# A nanobody against Tilletia tubulin-specific chaperone A

The target was tubulin-specific chaperone A from Tilletia, possibly a single domain of it.

Target sequence: MSNPILFEASSVGAQAANEAFDAYQHTLNKDADRLDHAEAKSQLIRKVRLIVDAAIDRFQEQNDDIVSPDARKEARTVAEEAVVTLLDSEGVRDLQATS

Starting nanobody, numbered sequentially along the chain: QVQLQESGGGLVQAGGSLRLSCAASGRTSSINGMGWFRQAPGKEREFVAAIILLTGRTYDADSVKGRFAISRDNAKNTVYLQMNSLKPEDTAVYYCAARDKYYPSLGKFLANYWGQGTQVTVSS

All structures and binding outcomes described here were predicted computationally, not measured.

## CDR2 and the target helices

For the first candidate, T55D, the predicted change in binding was a decrease. The binder's T55, in CDR2, had rested against target A82. The variant could not be placed reliably, but aspartate would bring a negative charge to a methyl group beside the acidic target E81, probably a poor match. The starting sequence remained the working design, the best so far and the parent of the next candidate.

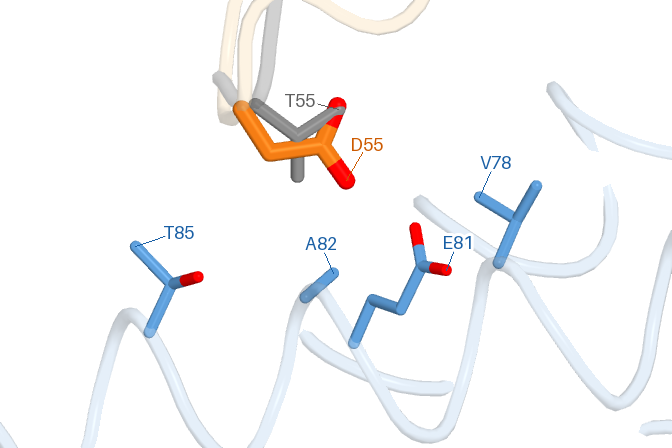
T55D overlaid on the earlier pose near target V78, E81, A82 and T85, with the old side chain gray, the new one orange and target residues blue. Only one of the repeated predictions is pictured each time, with dashes for its possible hydrogen bonds; the discussion ignores those that don't recur across predictions.

R57N was a predicted setback. The binder's R57, also in CDR2, had formed salt bridges with target E74 and E81. Asparagine is shorter and uncharged, so losing both ion pairs may explain why no dependable pose emerged.

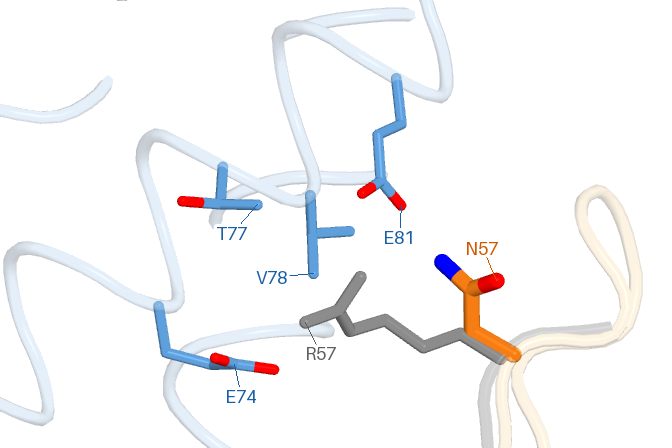
R57N overlaid on the earlier pose near target E74, T77, V78 and E81.

With Y59A + K101R + G107S + L110Q, predicted binding suffered and the pose became uncertain. The binder's Y59, in CDR2, had packed against target L6, F7, S10 and E74 and hydrogen-bonded to E74, whereas the three CDR3 residues had only grazed the target. Removing the ring was the likeliest cause, though the combination could not establish that.

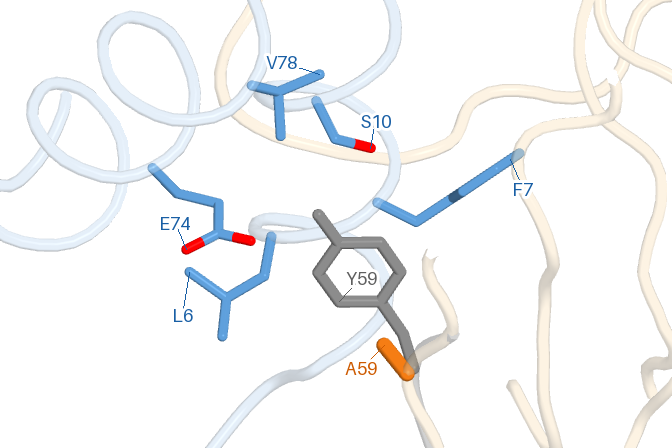
Y59A overlaid on the earlier pose near target L6, F7, S10, E74 and V78.

For T55L, the predicted change in binding was a large increase. Where threonine had reached only target A82, leucine also covered V78 and E81. Its longer, nonpolar side chain probably buried more of this helix face, including the hydrocarbon part of the glutamate. In CDR3, binder P104 and L106 also gained contacts with target Q15 and E8, respectively. This candidate became the working design.

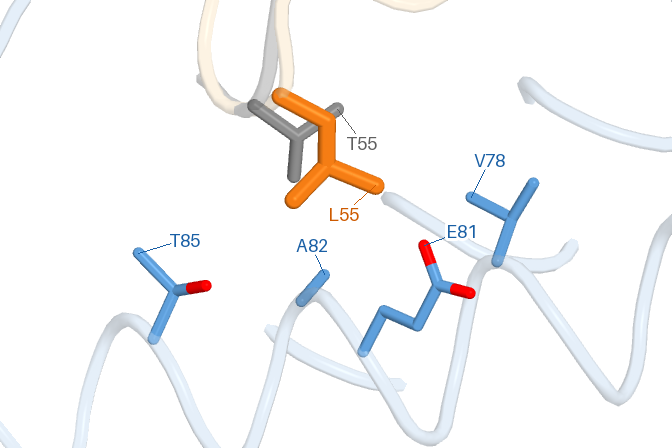
T55L beside target V78, E81, A82 and T85.

I52N + L53N + L55R + G107M was a major predicted setback, with no trustworthy pose. Binder I52 had lain against target F7 and S10, and L55 against V78, E81 and A82, while binder L53 and G107 made little or no contact. Making three CDR2 residues polar plausibly spoiled the hydrophobic packing, but no single mutation could be blamed.

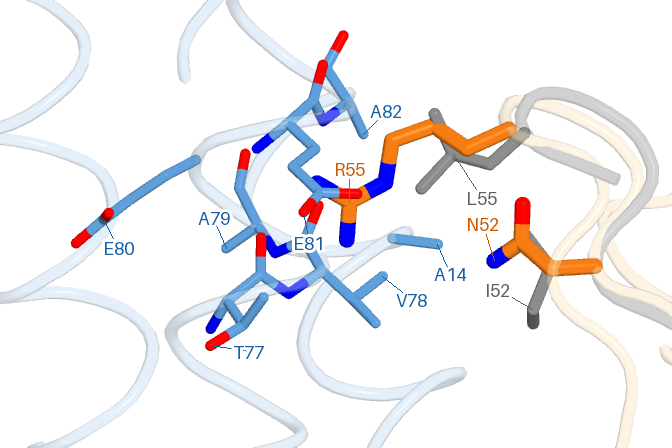
I52N + L55R overlaid on the earlier pose near target A14, V78, E81 and A82.

## CDR1 and the CDR2 contact surface

With S29T, predicted binding was essentially unaffected. Neither serine nor threonine at this CDR1 position touched the target consistently, so the extra methyl group apparently had nothing to cover. The working design kept serine.

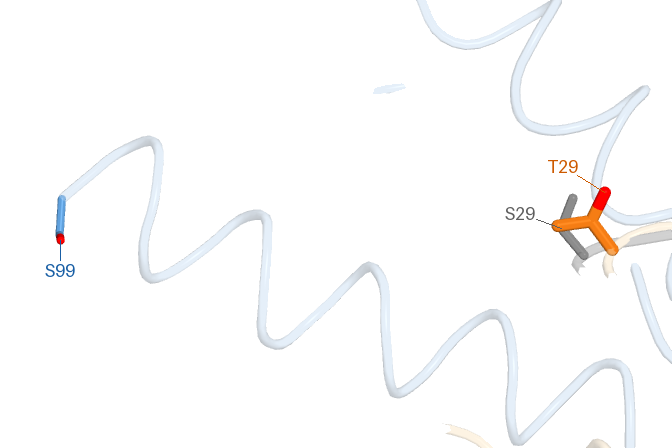
S29T shown with target S99.

For L54Y + L55I + G107E + K108R, the predicted change in binding was a steep decrease. The binder's L54 had packed against target A82, T85 and L86, next to the patch covered by L55. Binder G107 and K108 had merely brushed the surface around target E8. Tyrosine may have crowded the helix, or the new glutamate may have repelled target E8, but the unresolved pose left both ideas untested.

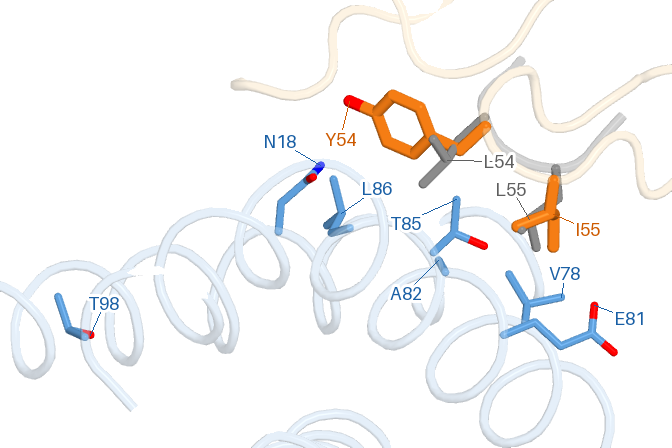
L54Y + L55I beside target V78, E81, A82, T85 and L86.

Y59H was a predicted setback. Histidine retained tyrosine's packing against target L6, F7, S10 and E74, kept the hydrogen bond to E74 and added one to S10. Elsewhere, binder R57 gained target V78, while binder P104 and L106 lost target Q15 and A9. The local contacts did not explain the decline, although the smaller, more polar ring may have filled the site less well.

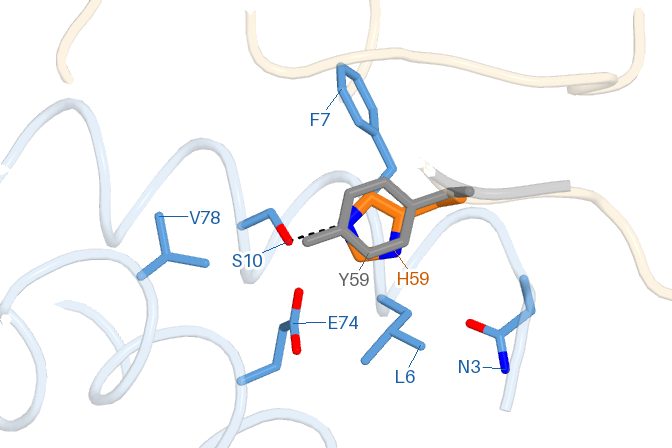
Y59H beside target L6, F7, S10 and E74.

With S29Q, predicted binding was about the same. Even the longer glutamine found no stable partner, and binder R99 lost its packing against target S11 at little apparent cost. Serine again stayed.

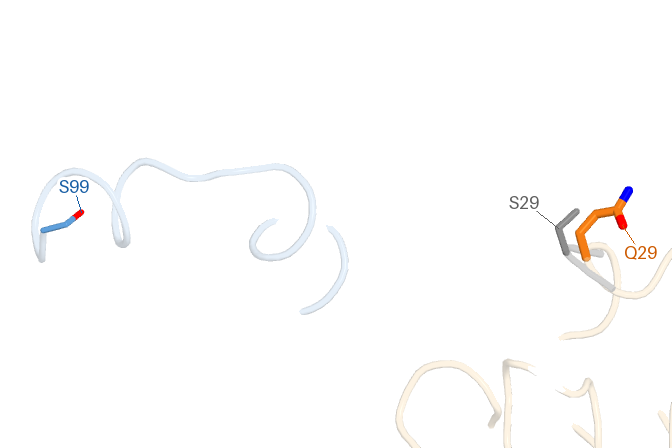
S29Q shown with target S99.

For L54T, the predicted change in binding was a large decrease, and the binder had no reliable placement. Threonine is shorter and more polar than leucine and probably could not cover target A82, T85 and L86. This single mutation showed that binder position 54 mattered in its own right.

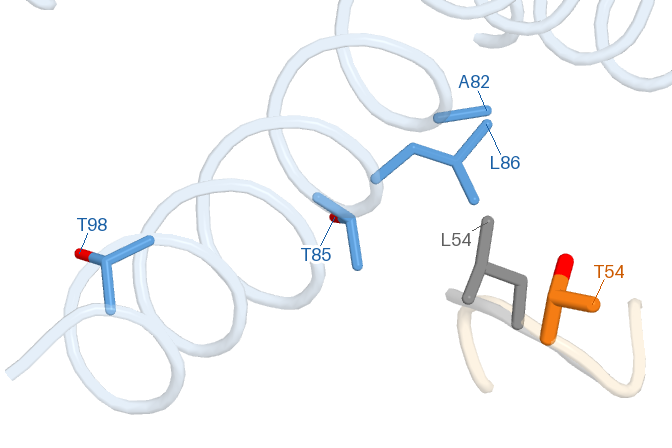
L54T beside target A82, T85 and L86.

A50M + L53I, both in CDR2, was a predicted setback. Methionine packed against target F7 as alanine had, and binder position 53 stayed off the target. Binder F47 and R57 gained target F7 and V78, while binder R99 exchanged its salt bridge to target E8 for a hydrogen bond to Q15. The extra bulk may have nudged the interface, but the contacts offered no clear cause.

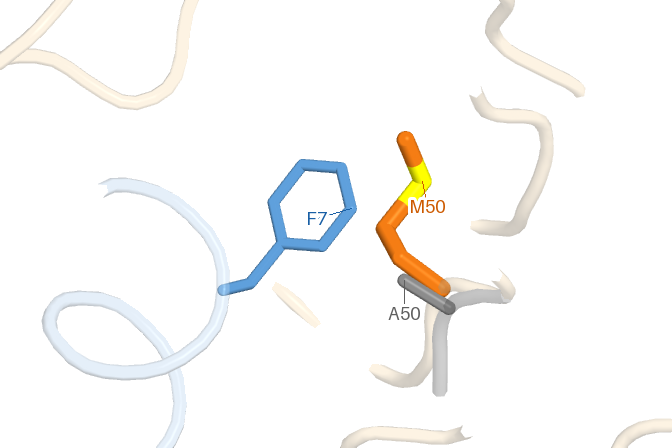
A50M beside target F7.

With Y59G, predicted binding suffered badly and no convincing pose remained. Glycine removed both the ring that had covered target L6, F7 and S10 and the hydroxyl available to E74. It probably left a gap and loosened the binder's backbone.

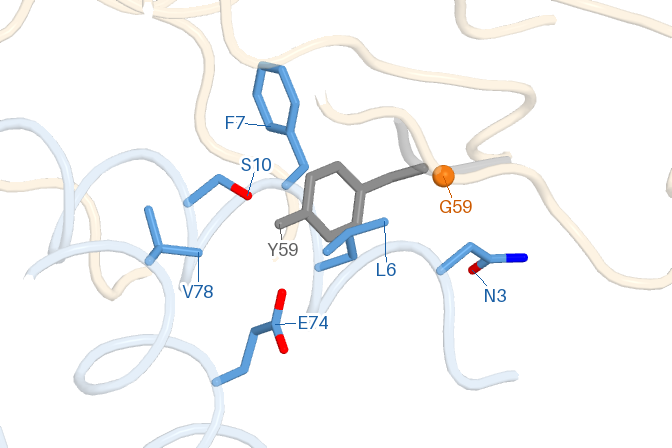
Y59G beside target L6, F7, S10 and E74.

## CDR2 and CDR3 across the helical face

For L55I + K101Y, the predicted change in binding was an increase. Isoleucine kept leucine's contacts with target V78, E81 and A82. In CDR3, lysine had scarcely reached target Q15 and N18, whereas tyrosine packed against both and hydrogen-bonded to D22. A flat ring with a polar tip suits such a surface, making tyrosine the likelier contributor, although neither mutation was tested alone. Both entered the working design.

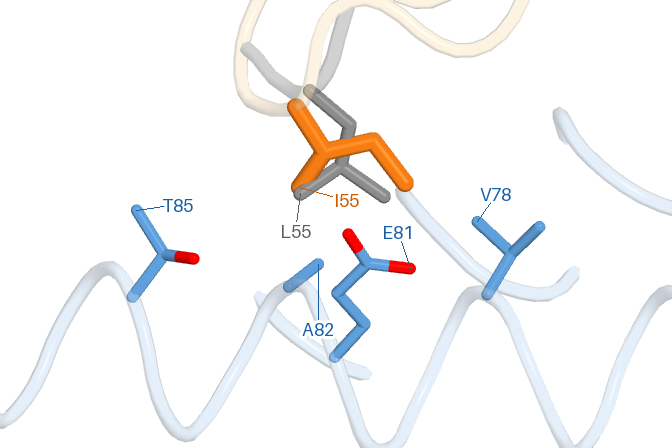
L55I beside target V78, E81, A82 and T85.

I55Y + Y101E was a severe predicted setback, without a credible pose. At binder position 55, a broad ring replaced the aliphatic group against target V78, E81 and A82. At binder position 101, a negative charge replaced the ring that had reached the acidic target D22. Crowding, repulsion or both could have been responsible.

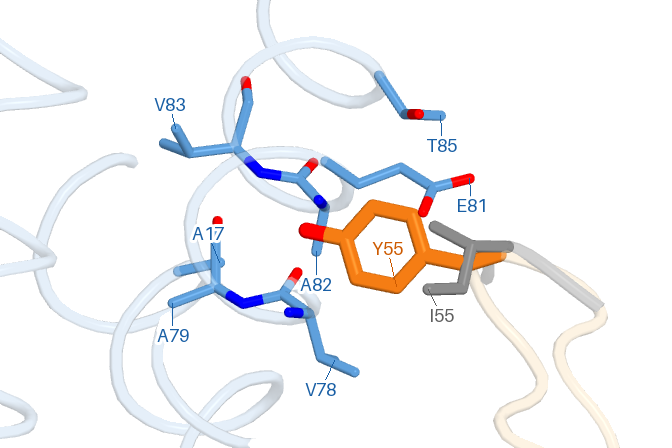
I55Y overlaid on the earlier pose near target V78, E81, A82 and T85.

With L54S, predicted binding suffered greatly. Serine made only glancing contact with target A82 and T85 and no longer reached L86, while binder N32 lost its packing against target A14. As with threonine, a small polar group apparently left the patch uncovered.

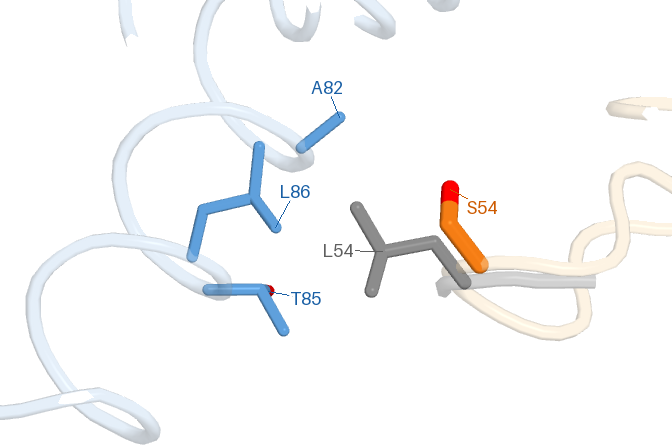
L54S beside target A82, T85 and L86.

For Y59R, the predicted change in binding was a sharp decrease, leaving the pose uncertain. Arginine could in principle pair with target E74, but its flexible, charged side chain was probably a poor substitute for a ring against target L6 and F7.

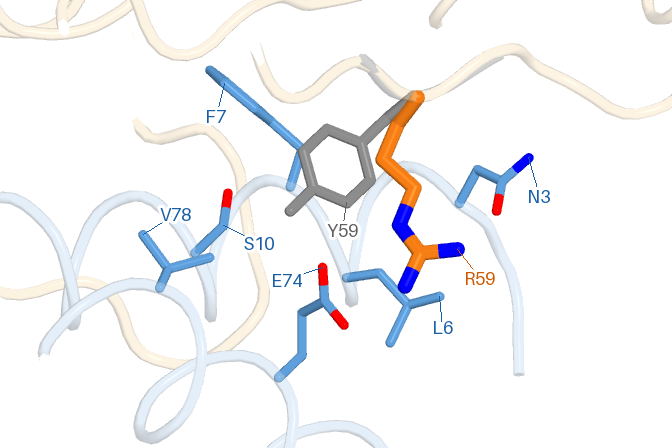
Y59R beside target L6, F7, S10 and E74.

L54H was a large predicted setback, again with no dependable placement. Histidine offered more bulk than serine or threonine, yet also failed to replace leucine against target A82, T85 and L86. Nonpolar character and shape therefore seemed to matter as well as size.

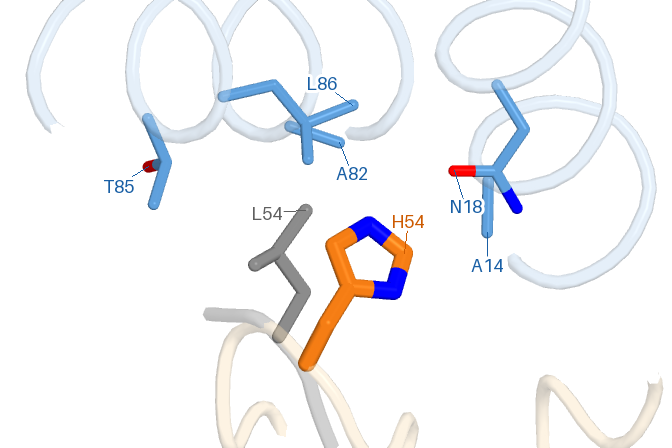
L54H beside target A82, T85 and L86.

## CDR3 and CDR1 along the N-terminal helix

With Y102R + L106T + K108L + L110E, all in CDR3, predicted binding improved greatly. Binder L106 had packed against target V12 and F59, whereas T106 only skimmed target Q62. Binder L108 took over that hydrophobic patch and also contacted target E8, although the lysine it replaced had made no lasting contact. Binder R102 and E110 had no steady partners.

The pose also shifted. Binder I52 moved from target F7 to A14 and V78, binder N32 traded packing on target A14 for a hydrogen bond to N18, and binder R99 lost its salt bridge to target E8. Better seating of the loop was a plausible explanation, but the gain belonged to the four mutations together, and all entered the working design.

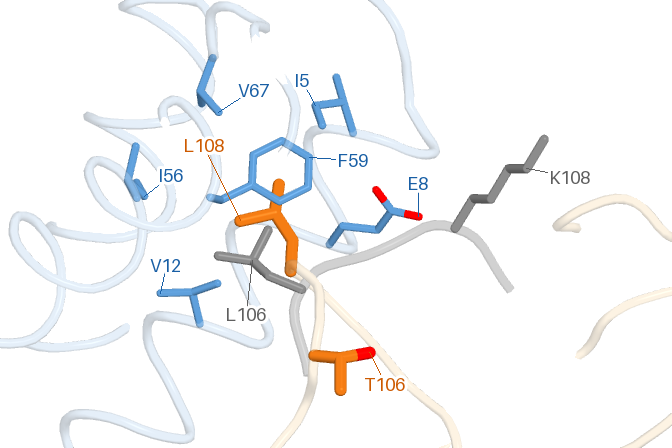
L106T + K108L near target E8, V12, I56 and F59, with the old binder overlaid on the new pose.

For N32L, in CDR1, the predicted change in binding was a large decrease. Leucine packed against target S11 and A14 but could not keep asparagine's hydrogen bond to N18. Binder I52 returned to target F7, and binder R99 regained target E8 while losing its hydrogen bond to Q15. This partial reversal suggested that asparagine helped hold the shifted pose.

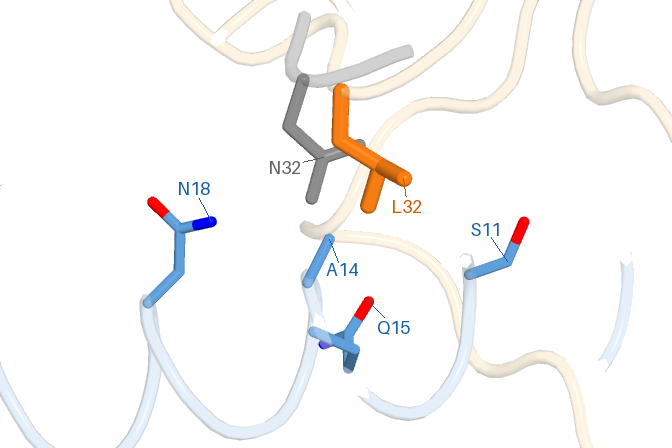
N32L beside target S11, A14, Q15 and N18.

## The interface as a whole

The best design carried T55I + K101Y + Y102R + L106T + K108L + L110E. It was predicted to bind far better than the start, with a confidently modelled interface.

Final sequence: QVQLQESGGGLVQAGGSLRLSCAASGRTSSINGMGWFRQAPGKEREFVAAIILLIGRTYDADSVKGRFAISRDNAKNTVYLQMNSLKPEDTAVYYCAARDYRYPSTGLFEANYWGQGTQVTVSS

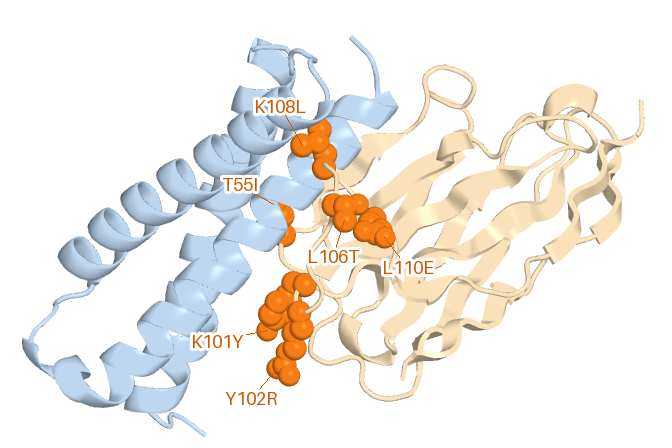
The final complex, with the target pale blue, the binder pale orange and side chains that differ from the start as orange spheres.

The predictions favored aliphatic side chains against the target helix from V78 to L86: leucine at binder position 54, and leucine or isoleucine at 55. Beside them, binder R57 paired with target E74 and E81, and binder Y59 combined packing on target L6 and F7 with a hydrogen bond to E74. Binder F47, A50 and F109 also surrounded target F7, and binder L108 covered target V12 and F59. The polar target residues Q15 and N18 were met by hydrogen bonds from binder N32, R99 and the backbone of Y101. Binder position 29 was indifferent to the polar substitutions tried.

The predictions argued against small or polar residues at binder position 54, aspartate at 55, removing the charge at 57, replacing the tyrosine at 59 and making 32 hydrophobic. Overall, they favored closely fitted nonpolar side chains on the target's hydrophobic patches, with hydrogen bonds and complementary charges preserved around them.